Substitutions in a nanobody designed against a phage helix-turn-helix domain protein

Target, a helix-turn-helix domain protein from unclassified Caudoviricetes: MIVFVIKHLSEEKGLSRYKLAKLAGISKPYLILLEDNKRMNPTLHVLESIANVLNVNVKKLFYSELDVEELREEMYRRIEVLGLDSKEVYEISQIIDLLLNVEGTFK

Starting binder, a 114-residue nanobody (VHH): QVQLVESGGGLVQAEGSLRLSCLVSGDLFGIAVLGWYRQAPGKQREFVARINPYGNPTYADSVRGRFTISKDNSKKTLYLQMGSLQPEDTAVYYCRLKTPDTYWGQGTQVTVSS

A model of the two together, with the target as the first chain:
């Protein structure tokens, strides 16, 4: 659902995984899991730390396969099938919140 | 700079087949979600199919089982194999490349006659 492009950016900047993890204050195993899309929900703080090391806007580290409108439609479908309290609904709501926070839509 | 060029559209009889191609320039092909959208005259653009960087496809319900999305990383080309075509599949088909930014091709016309 979320795709991280951190490896692409670090290779473009010539920065090794070891150095990126060290400078961002995260473990190398955690960074590898994130880059391999095996950790779906990093905190905004972690993402901002990586973005600062790479000298890019945090919104450039990742994207959603679905846009926000498509995600809302999928969330409503999951509520109908799985229920409001389901893990699957919670996960998609967190993705929507992340996308909205990095786009600065609260203005 | 990223450019997307669609080809393979045309006129086909109902129940026929077409294969659309989308050639992608630039270095984003391998990290992007690639997709096909279509727009019939007087209608909103609608999702048809997408394939993520890991090779997992997703289809709109209206085309599931009839259309197959695929890609060739060495040729930087996205494909849409369209089978069992019906007149309601008539539309301009657009290639889409999604990263943090979104890129569209100019579209290719598909017309299905009865």
């Amino acid at each position: 659902m979320i795709v991280f492009v951190i490896k692409h950016l670090s290779e473009e900047k010539g920065l090794s995984r070891y150095k990126l993890a060290k400078l961002a204050g995260i473990s190398k195993p955690y960074l590898i899991l994130l880059e391999d899309n095996k950790r779906m929900n990093p905190t905004l703080h972690v993402l901002e730390s990586i973005a600062n090391v790479l000298n890019v806007n945090v919104k450039k580290l990742f994207y959603s396969e679905l846009d926000v409108e498509e995600l809302r439609e999928e969330m409503y479908r999951r509520i109908e099938v799985l229920g409001l309290d389901s893990k699957e609904v919670y996960e998609i709501s967190q993705i929507i919140d992340l996308l909205l926070n990095v786009e600065g839509t609260f203005k | 700079q990223v450019q997307l060029v669609e080809s393979g559209g045309g006129l086909v009889q109902a129940e026929g087949s077409l294969r659309l191609s989308c050639l992608v320039s630039g270095d984003l092909f391998g990290i992007a979600v690639l997709g096909w959208y279509r727009q019939a005259p007087g209608k909103q653009r609608e999702f048809v199919a997408r394939i993520n960087p890991y090779g997992n496809p997703t289809y709109a319900d209206s085309v599931r089982g009839r259309f197959t999305i695929s890609k060739d990383n060495s040729k930087k080309t996205l494909y849409l194999q369209m089978g069992s075509l019906q007149p309601e599949d008539t539309a301009v088909y657009y290639c889409r490349l999604k990263t943090p930014d979104t890129y569209w091709g100019q579209g290719t016309q598909v017309t299905v006659s009865s």

The site centres on target strand residues Phe62, Tyr63 and Ser64, beside a nonpolar patch at Val3 and Val5. Around them lie target His8, Asn37 and Lys60, and an acidic stretch containing Glu65, Asp67 and Glu70. In the starting binder, CDR1 makes backbone hydrogen bonds to Tyr63, CDR2 reaches Val3, Asn37, Glu65 and Leu66, and CDR3 covers Val5, Lys60 and Tyr63. Numbering is sequential along each chain and follows no antibody scheme.

All structures and outcomes here are computed predictions, not measurements. Each variant is made from, and compared with, the best design so far, called the parent.

1. N52R+K98T replaces binder Asn52, which hydrogen-bonds to target Glu65, and binder Lys98, which rests against target Tyr63. The variant is predicted to bind more weakly than the parent and is dropped. It has no reliable placement on the target. Arginine may be too long for the space asparagine fills, despite a charge that suits glutamate, but the effects of the two substitutions cannot be separated.

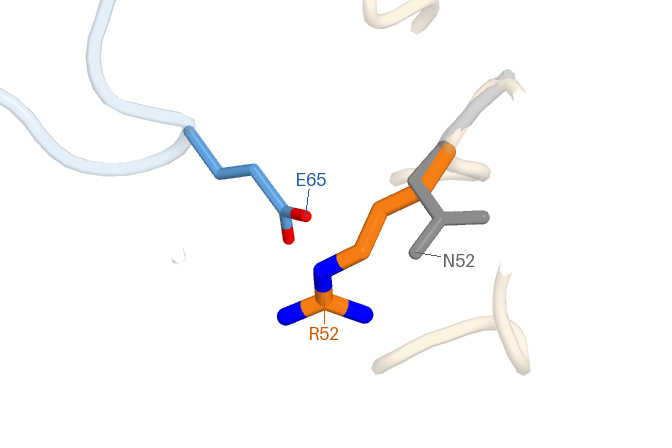
N52R is laid onto the parent's pose near target Glu65, with the old side chain gray, the new one orange and the target residue blue. Here and below, any dashes link polar atoms that lie close in one sampled model; the text goes by what most predictions agree on, which may be fewer bonds.

2. P53Y changes a CDR2 proline that contacts target Val3. With P53Y, the binder likely ranks above the parent, and it becomes the new parent. Tyr53 keeps the Val3 contact, and binder Arg50 gains a salt bridge to target Glu70, while binder Tyr54 and Lys98 lose their packing against target Asn37 and Tyr63, respectively. Removing proline's backbone constraint may let the loop settle more favorably, a benefit that need not depend on the aromatic ring.

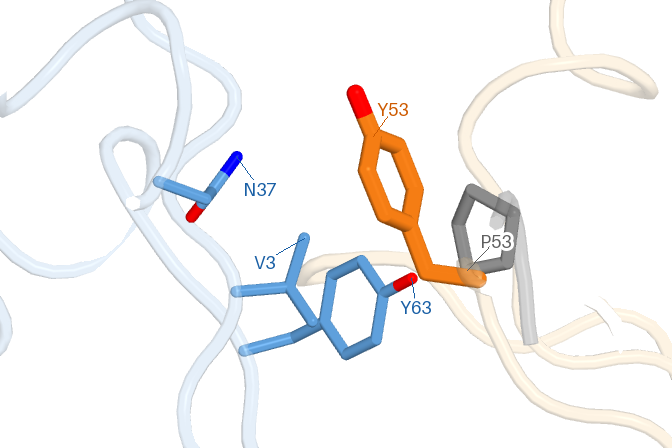
P53Y is shown with target Val3, Asn37 and Tyr63.

3. L28N+R50P alters binder Leu28, which lies against target His8, and binder Arg50, the partner of target Glu70. Judged against the parent, the pair confers greatly diminished predicted binding and is discarded. No dependable binding geometry emerges. Proline cannot form the salt bridge and may distort the start of CDR2, while asparagine offers less nonpolar surface than leucine. Either could contribute.

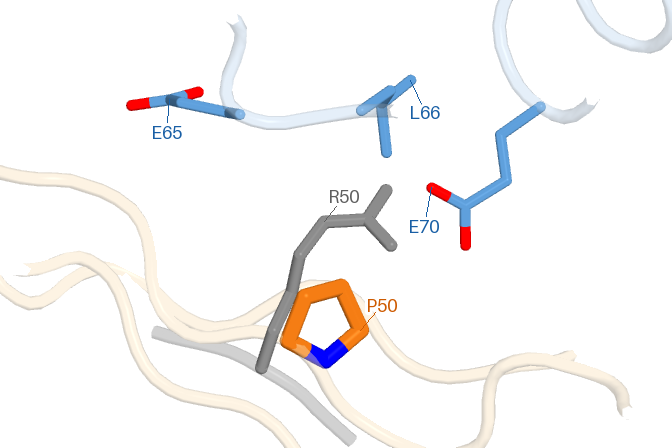
R50P is shown with target Glu65, Leu66 and Glu70.

4. I31T changes a CDR1 isoleucine that sits against target Val5 and His8 and makes a backbone hydrogen bond to target Tyr63. The variant is predicted to bind far more weakly than the parent, which is retained. Its position on the target becomes uncertain. Threonine is also branched but is smaller and polar, so this spot appears to need isoleucine's nonpolar bulk, perhaps to hold the backbone in register.

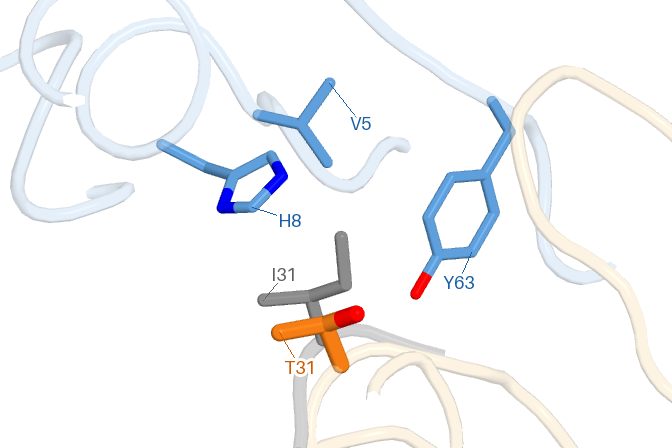
I31T is shown with target Val5, His8 and Tyr63.

5. I31T+R50I combines the same substitution beside target Val5 and His8 with replacement of the arginine paired to target Glu70. This binder likely ranks far below the parent and is set aside. Again, the complex cannot be modelled with confidence. Because I31T alone causes a large loss, the result says little about R50I, although isoleucine cannot make a salt bridge.

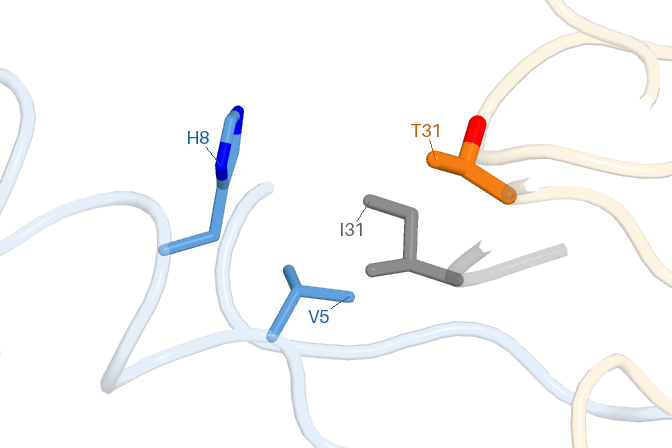
I31T is shown with target Val5 and His8.

6. T99M lengthens a CDR3 residue that only grazes target Tyr63. Relative to the parent, it confers sharply diminished predicted binding and is not kept. The variant has no well-defined placement, and the marginal original contact does not explain so large a loss. Threonine may instead help shape CDR3, or methionine may not fit.

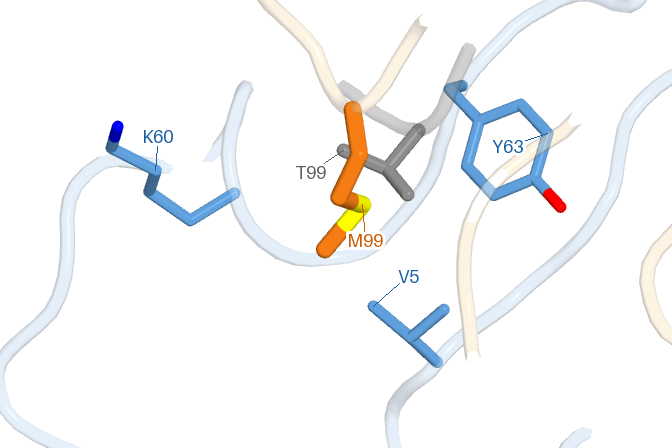
T99M is shown with target Val5, Lys60 and Tyr63.

7. T102S removes a methyl group from a CDR3 residue with no persistent target contact. Variant and parent are predicted to bind about equally, so the parent stays. Ser102 likewise makes no lasting contact. Binder Lys98 gains a hydrogen bond to the target Ser64 backbone and a salt bridge to target Asp67, without evident net benefit.

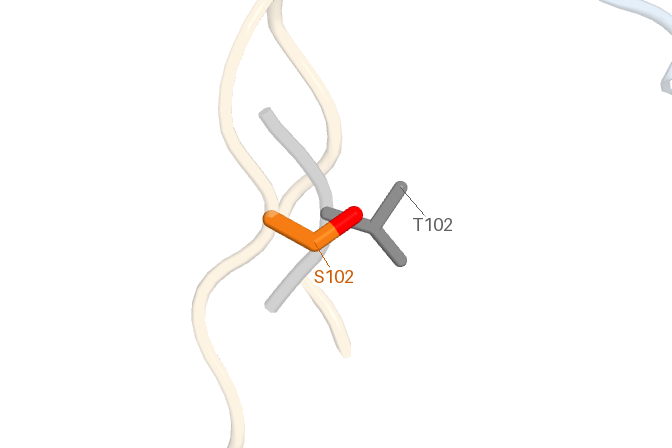
T102S is shown with no target residue close enough to draw.

8. D101E extends the CDR3 aspartate that forms a salt bridge with target Lys60. With D101E, the binder likely ranks alongside the parent, and Asp101 is retained. Glutamate makes the same bridge, suggesting that the flexible lysine accommodates either length of acidic side chain.

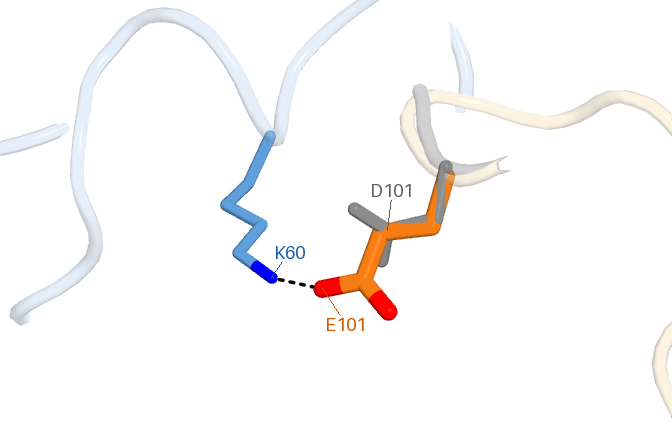
D101E is shown with target Lys60.

9. V33M+P100I changes two central binder residues. Val33 contacts target Tyr63 and Glu65, with a backbone hydrogen bond to Tyr63, and Pro100 nestles among target Val5, Lys60, Phe62 and Tyr63. Against the parent, the pair confers diminished predicted binding and is rejected. The binder shifts: Met33 keeps the packing but loses the hydrogen bond, and Ile100 meets target Lys59, Phe62 and Glu103. Binder Tyr53 now engages target Val5, His8 and Tyr63, but binder Leu28 leaves His8, Ile31 loses its backbone bond and Arg50 loses its salt bridge. Added bulk or the loss of proline's rigidity may displace the loops, though neither substitution is isolated.

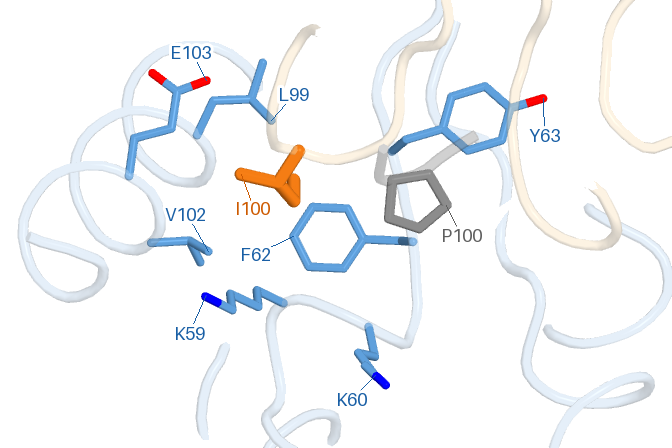
P100I is shown with nearby target residues, including Lys59, Lys60, Phe62, Tyr63 and Glu103.

10. L28F+D101E enlarges the binder leucine touching target His8 and lengthens the acid paired with target Lys60. The variant is predicted to bind more weakly than the parent and is dropped. Both contacts survive, but binder Asn52 loses its hydrogen bond to target Glu65. Since D101E alone is neutral, L28F is the likelier cause, perhaps because its ring nudges the binder out of alignment.

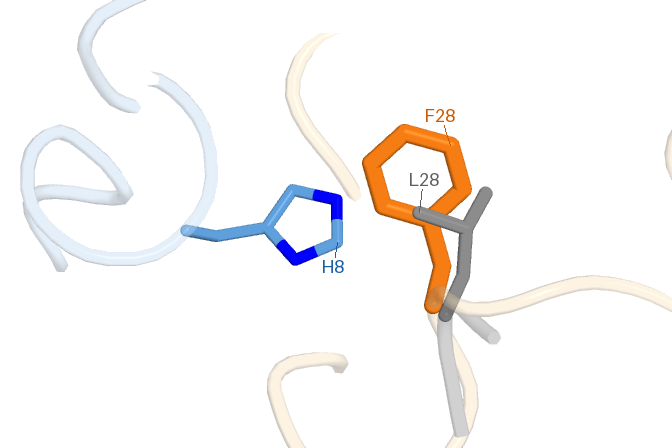
L28F is shown with target His8.

11. D101Q puts a neutral amide in place of the binder aspartate bridging to target Lys60. With D101Q, the binder likely ranks below the parent, which stands. Gln101 only brushes Lys60, and binder Leu28 loses contact with target His8. The similarly sized glutamate is tolerated, so the missing negative charge is the probable reason.

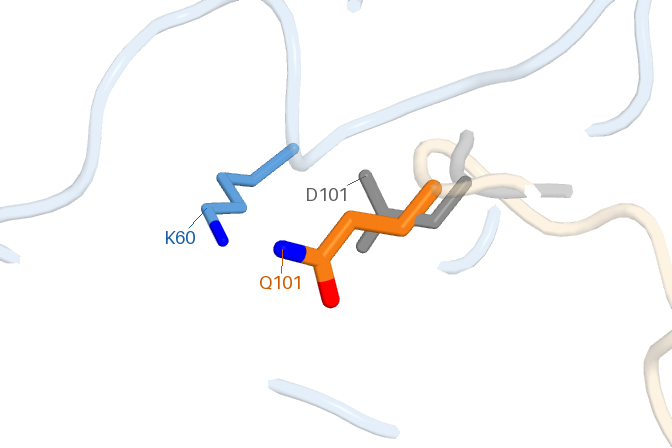
D101Q is shown with target Lys60.

12. V33T swaps a methyl for a hydroxyl on the CDR1 valine that contacts target Tyr63 and Glu65. Judged against the parent, V33T confers improved predicted binding and is carried forward. Thr33 retains the backbone bond and packing with Tyr63 and adds a side-chain hydrogen bond to it. Binder Lys98 also returns to that tyrosine. Threonine probably suits the position because it adds a polar interaction while preserving valine's shape.

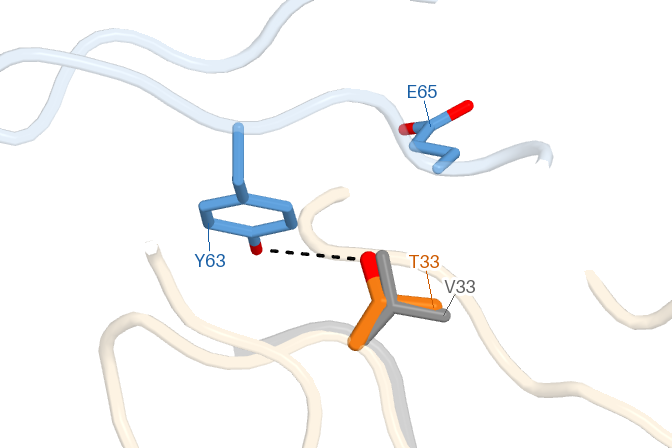
V33T is shown with target Tyr63 and Glu65.

13. P100W places a large aromatic residue where binder proline meets target Val5, Lys60, Phe62 and Tyr63. Variant and parent are expected to bind about the same, and Pro100 stays. Trp100 lies against Val5, Lys60 and Tyr63 and hydrogen-bonds to the target backbone at Lys59 and Phe62. Binder Tyr37 gains a hydrogen bond to target Glu70, and binder Arg50 and Arg96 gain polar contacts with target Glu65. These gains may be offset by the loss of binder Asp101's salt bridge and Lys98's packing.

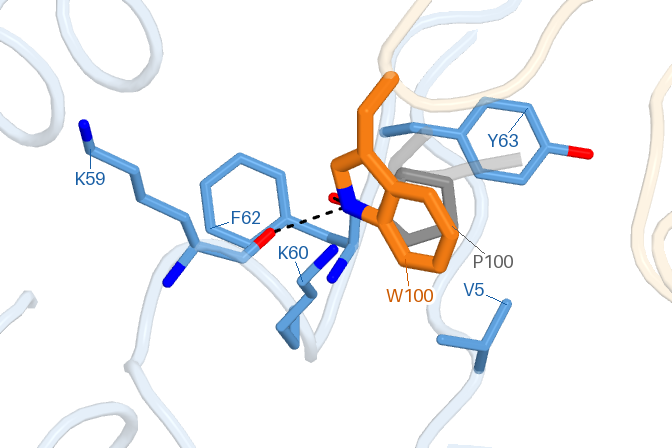
P100W is shown with target Val5, Lys59, Lys60, Phe62 and Tyr63.

14. Y53S removes the binder ring that rests on target Val3. With Y53S, the binder likely ranks level with the parent, which keeps Tyr53. Ser53 scarcely reaches Val3. That packing therefore seems dispensable, supporting the idea that P53Y helps mainly by removing proline.

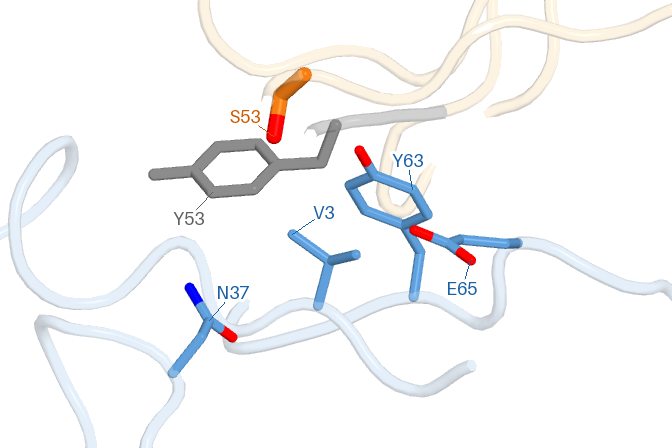
Y53S is shown with target Val3, Asn37, Tyr63 and Glu65.

15. R96F replaces a CDR3 arginine in marginal contact with target Glu65. Compared with the parent, it confers diminished predicted binding and is discarded. Phe96 finds no stable partner, and binder Lys98 trades its packing against target Tyr63 for a hydrogen bond to the target Ser64 backbone. The direct contacts explain little, but a positive charge near target Glu65 and Asp67 may provide longer-range attraction.

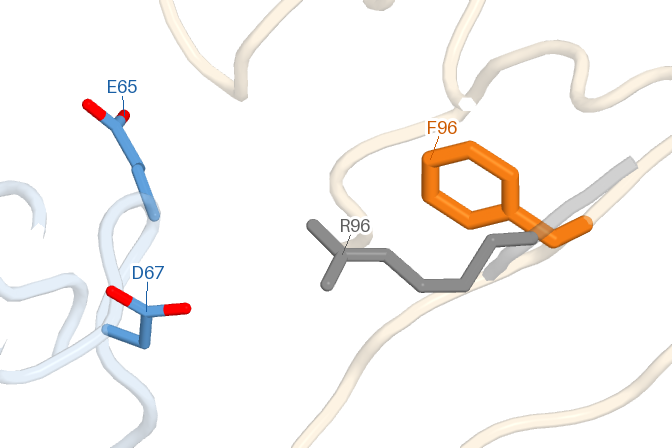
R96F is shown with target Glu65 and Asp67.

16. Y53M exchanges the binder tyrosine contacting target Val3 for a flexible nonpolar side chain. The variant is predicted to bind about as tightly as the parent and is not adopted. Met53 lightly touches target Val3 and Asn37, and binder Tyr54 gains a hydrogen bond to Asn37. Position 53 thus appears to accept quite different side chains.

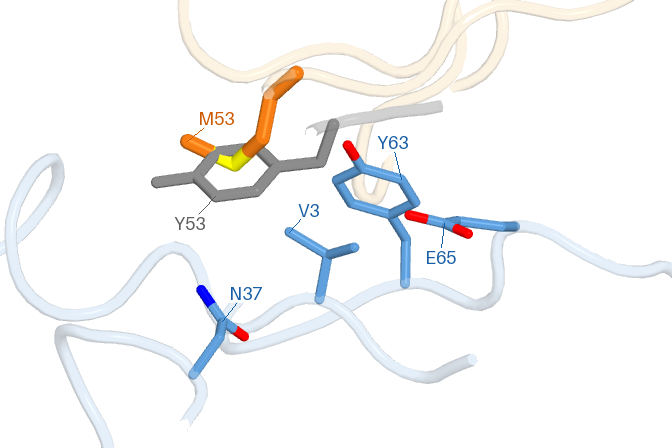
Y53M is shown with target Val3, Asn37, Tyr63 and Glu65.

17. Y54R+T102S changes binder Tyr54, which hydrogen-bonds to the target Asn37 backbone, and binder Thr102, which has no regular partner. This binder likely ranks above the parent, and both substitutions are carried forward. Arg54 bonds to the target backbone at both Asp36 and Asn37, while Ser102 remains unengaged. Binder Lys98 moves from target Tyr63 to the Ser64 backbone. T102S alone is neutral on an earlier parent, so Y54R probably supplies the gain, its long, positively charged side chain being well suited to backbone carbonyls.

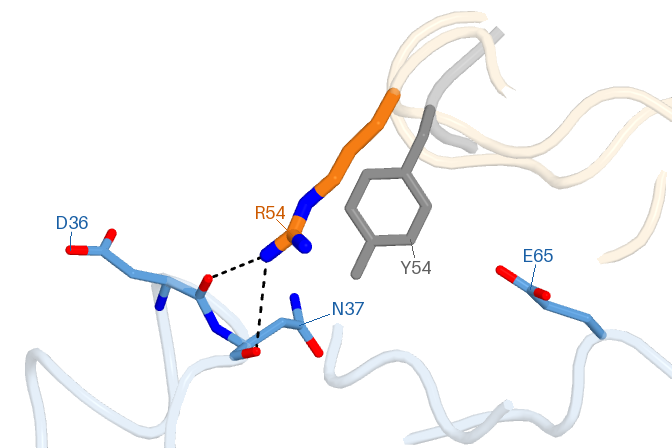
Y54R is shown with target Asp36, Asn37 and Glu65.

18. T33I+R54H replaces binder Thr33, which bonds to target Tyr63 and also touches Glu65, and binder Arg54, which bonds to the target backbone at Asp36 and Asn37. Judged against the parent, the pair confers diminished predicted binding and is rejected. The binder repositions, leaving Ile33 only packed against Tyr63 and His54 against target Met1. Binder Asp27 bonds to target His8 but nears the like-charged Glu11, and binder Thr99 meets target Val5. Binder Ile31, Arg50 and Lys98 lose their respective contacts with target His8, Glu70 and Ser64. Hydrogen bonds disappear at both substituted positions, so either change may be responsible.

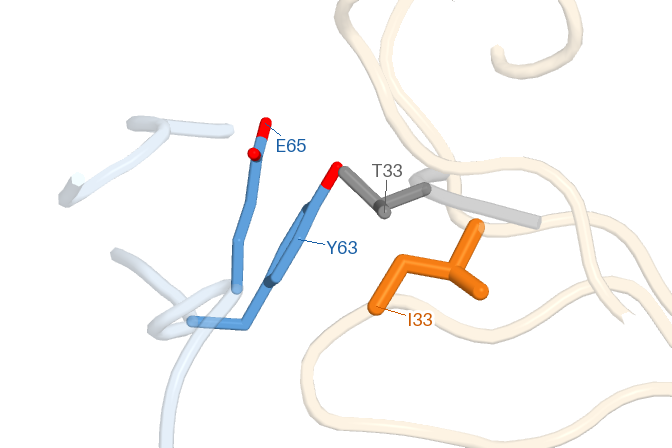
T33I is shown with target Tyr63 and Glu65.

The best design overall is variant 17, which carries V33T+P53Y+Y54R+T102S. It is predicted to bind far better than the starting nanobody, and its interface is modelled with confidence.

Final sequence: QVQLVESGGGLVQAEGSLRLSCLVSGDLFGIATLGWYRQAPGKQREFVARINYRGNPTYADSVRGRFTISKDNSKKTLYLQMGSLQPEDTAVYYCRLKTPDSYWGQGTQVTVSS

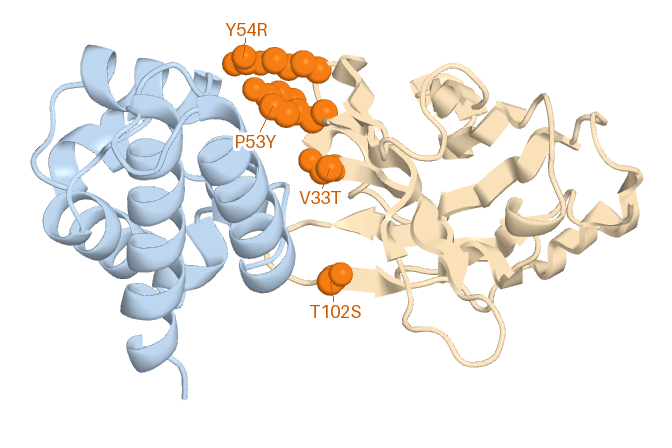
The whole final complex is shown with the target pale blue, the binder pale orange and the side chains that differ from the start as orange spheres.

The predictions favor a binder that holds its CDR1 backbone against target Tyr63. Binder position 31 calls for a nonpolar side chain such as isoleucine against target Val5 and His8, and position 33 does best with threonine, which is compact and adds a hydrogen bond. Binder Pro100 covers the adjoining surface, where tryptophan is tolerated without net gain.

Around this core, the predictions favor complementary charges and hydrogen bonds. Binder position 101 prefers aspartate or glutamate facing target Lys60, and arginine at 54 reaches the target backbone at Asp36 and Asn37. In the final model, binder Arg50 and framework Tyr37 engage target Glu70, binder Arg96 and Lys98 pair with target Asp67, and binder Asn52 bonds to target Glu65, although of these residues only Arg96 is tested alone. Binder position 53 accepts tyrosine, serine or methionine, and 102 accepts threonine or serine.

The predictions disfavor threonine at binder position 31, proline at 53, phenylalanine at 96, methionine at 99, glutamine at 101 and probably phenylalanine at 28. Larger nonpolar residues at 33 also warrant caution: they are tested only alongside other substitutions, but each time the binder shifts and predicted binding weakens.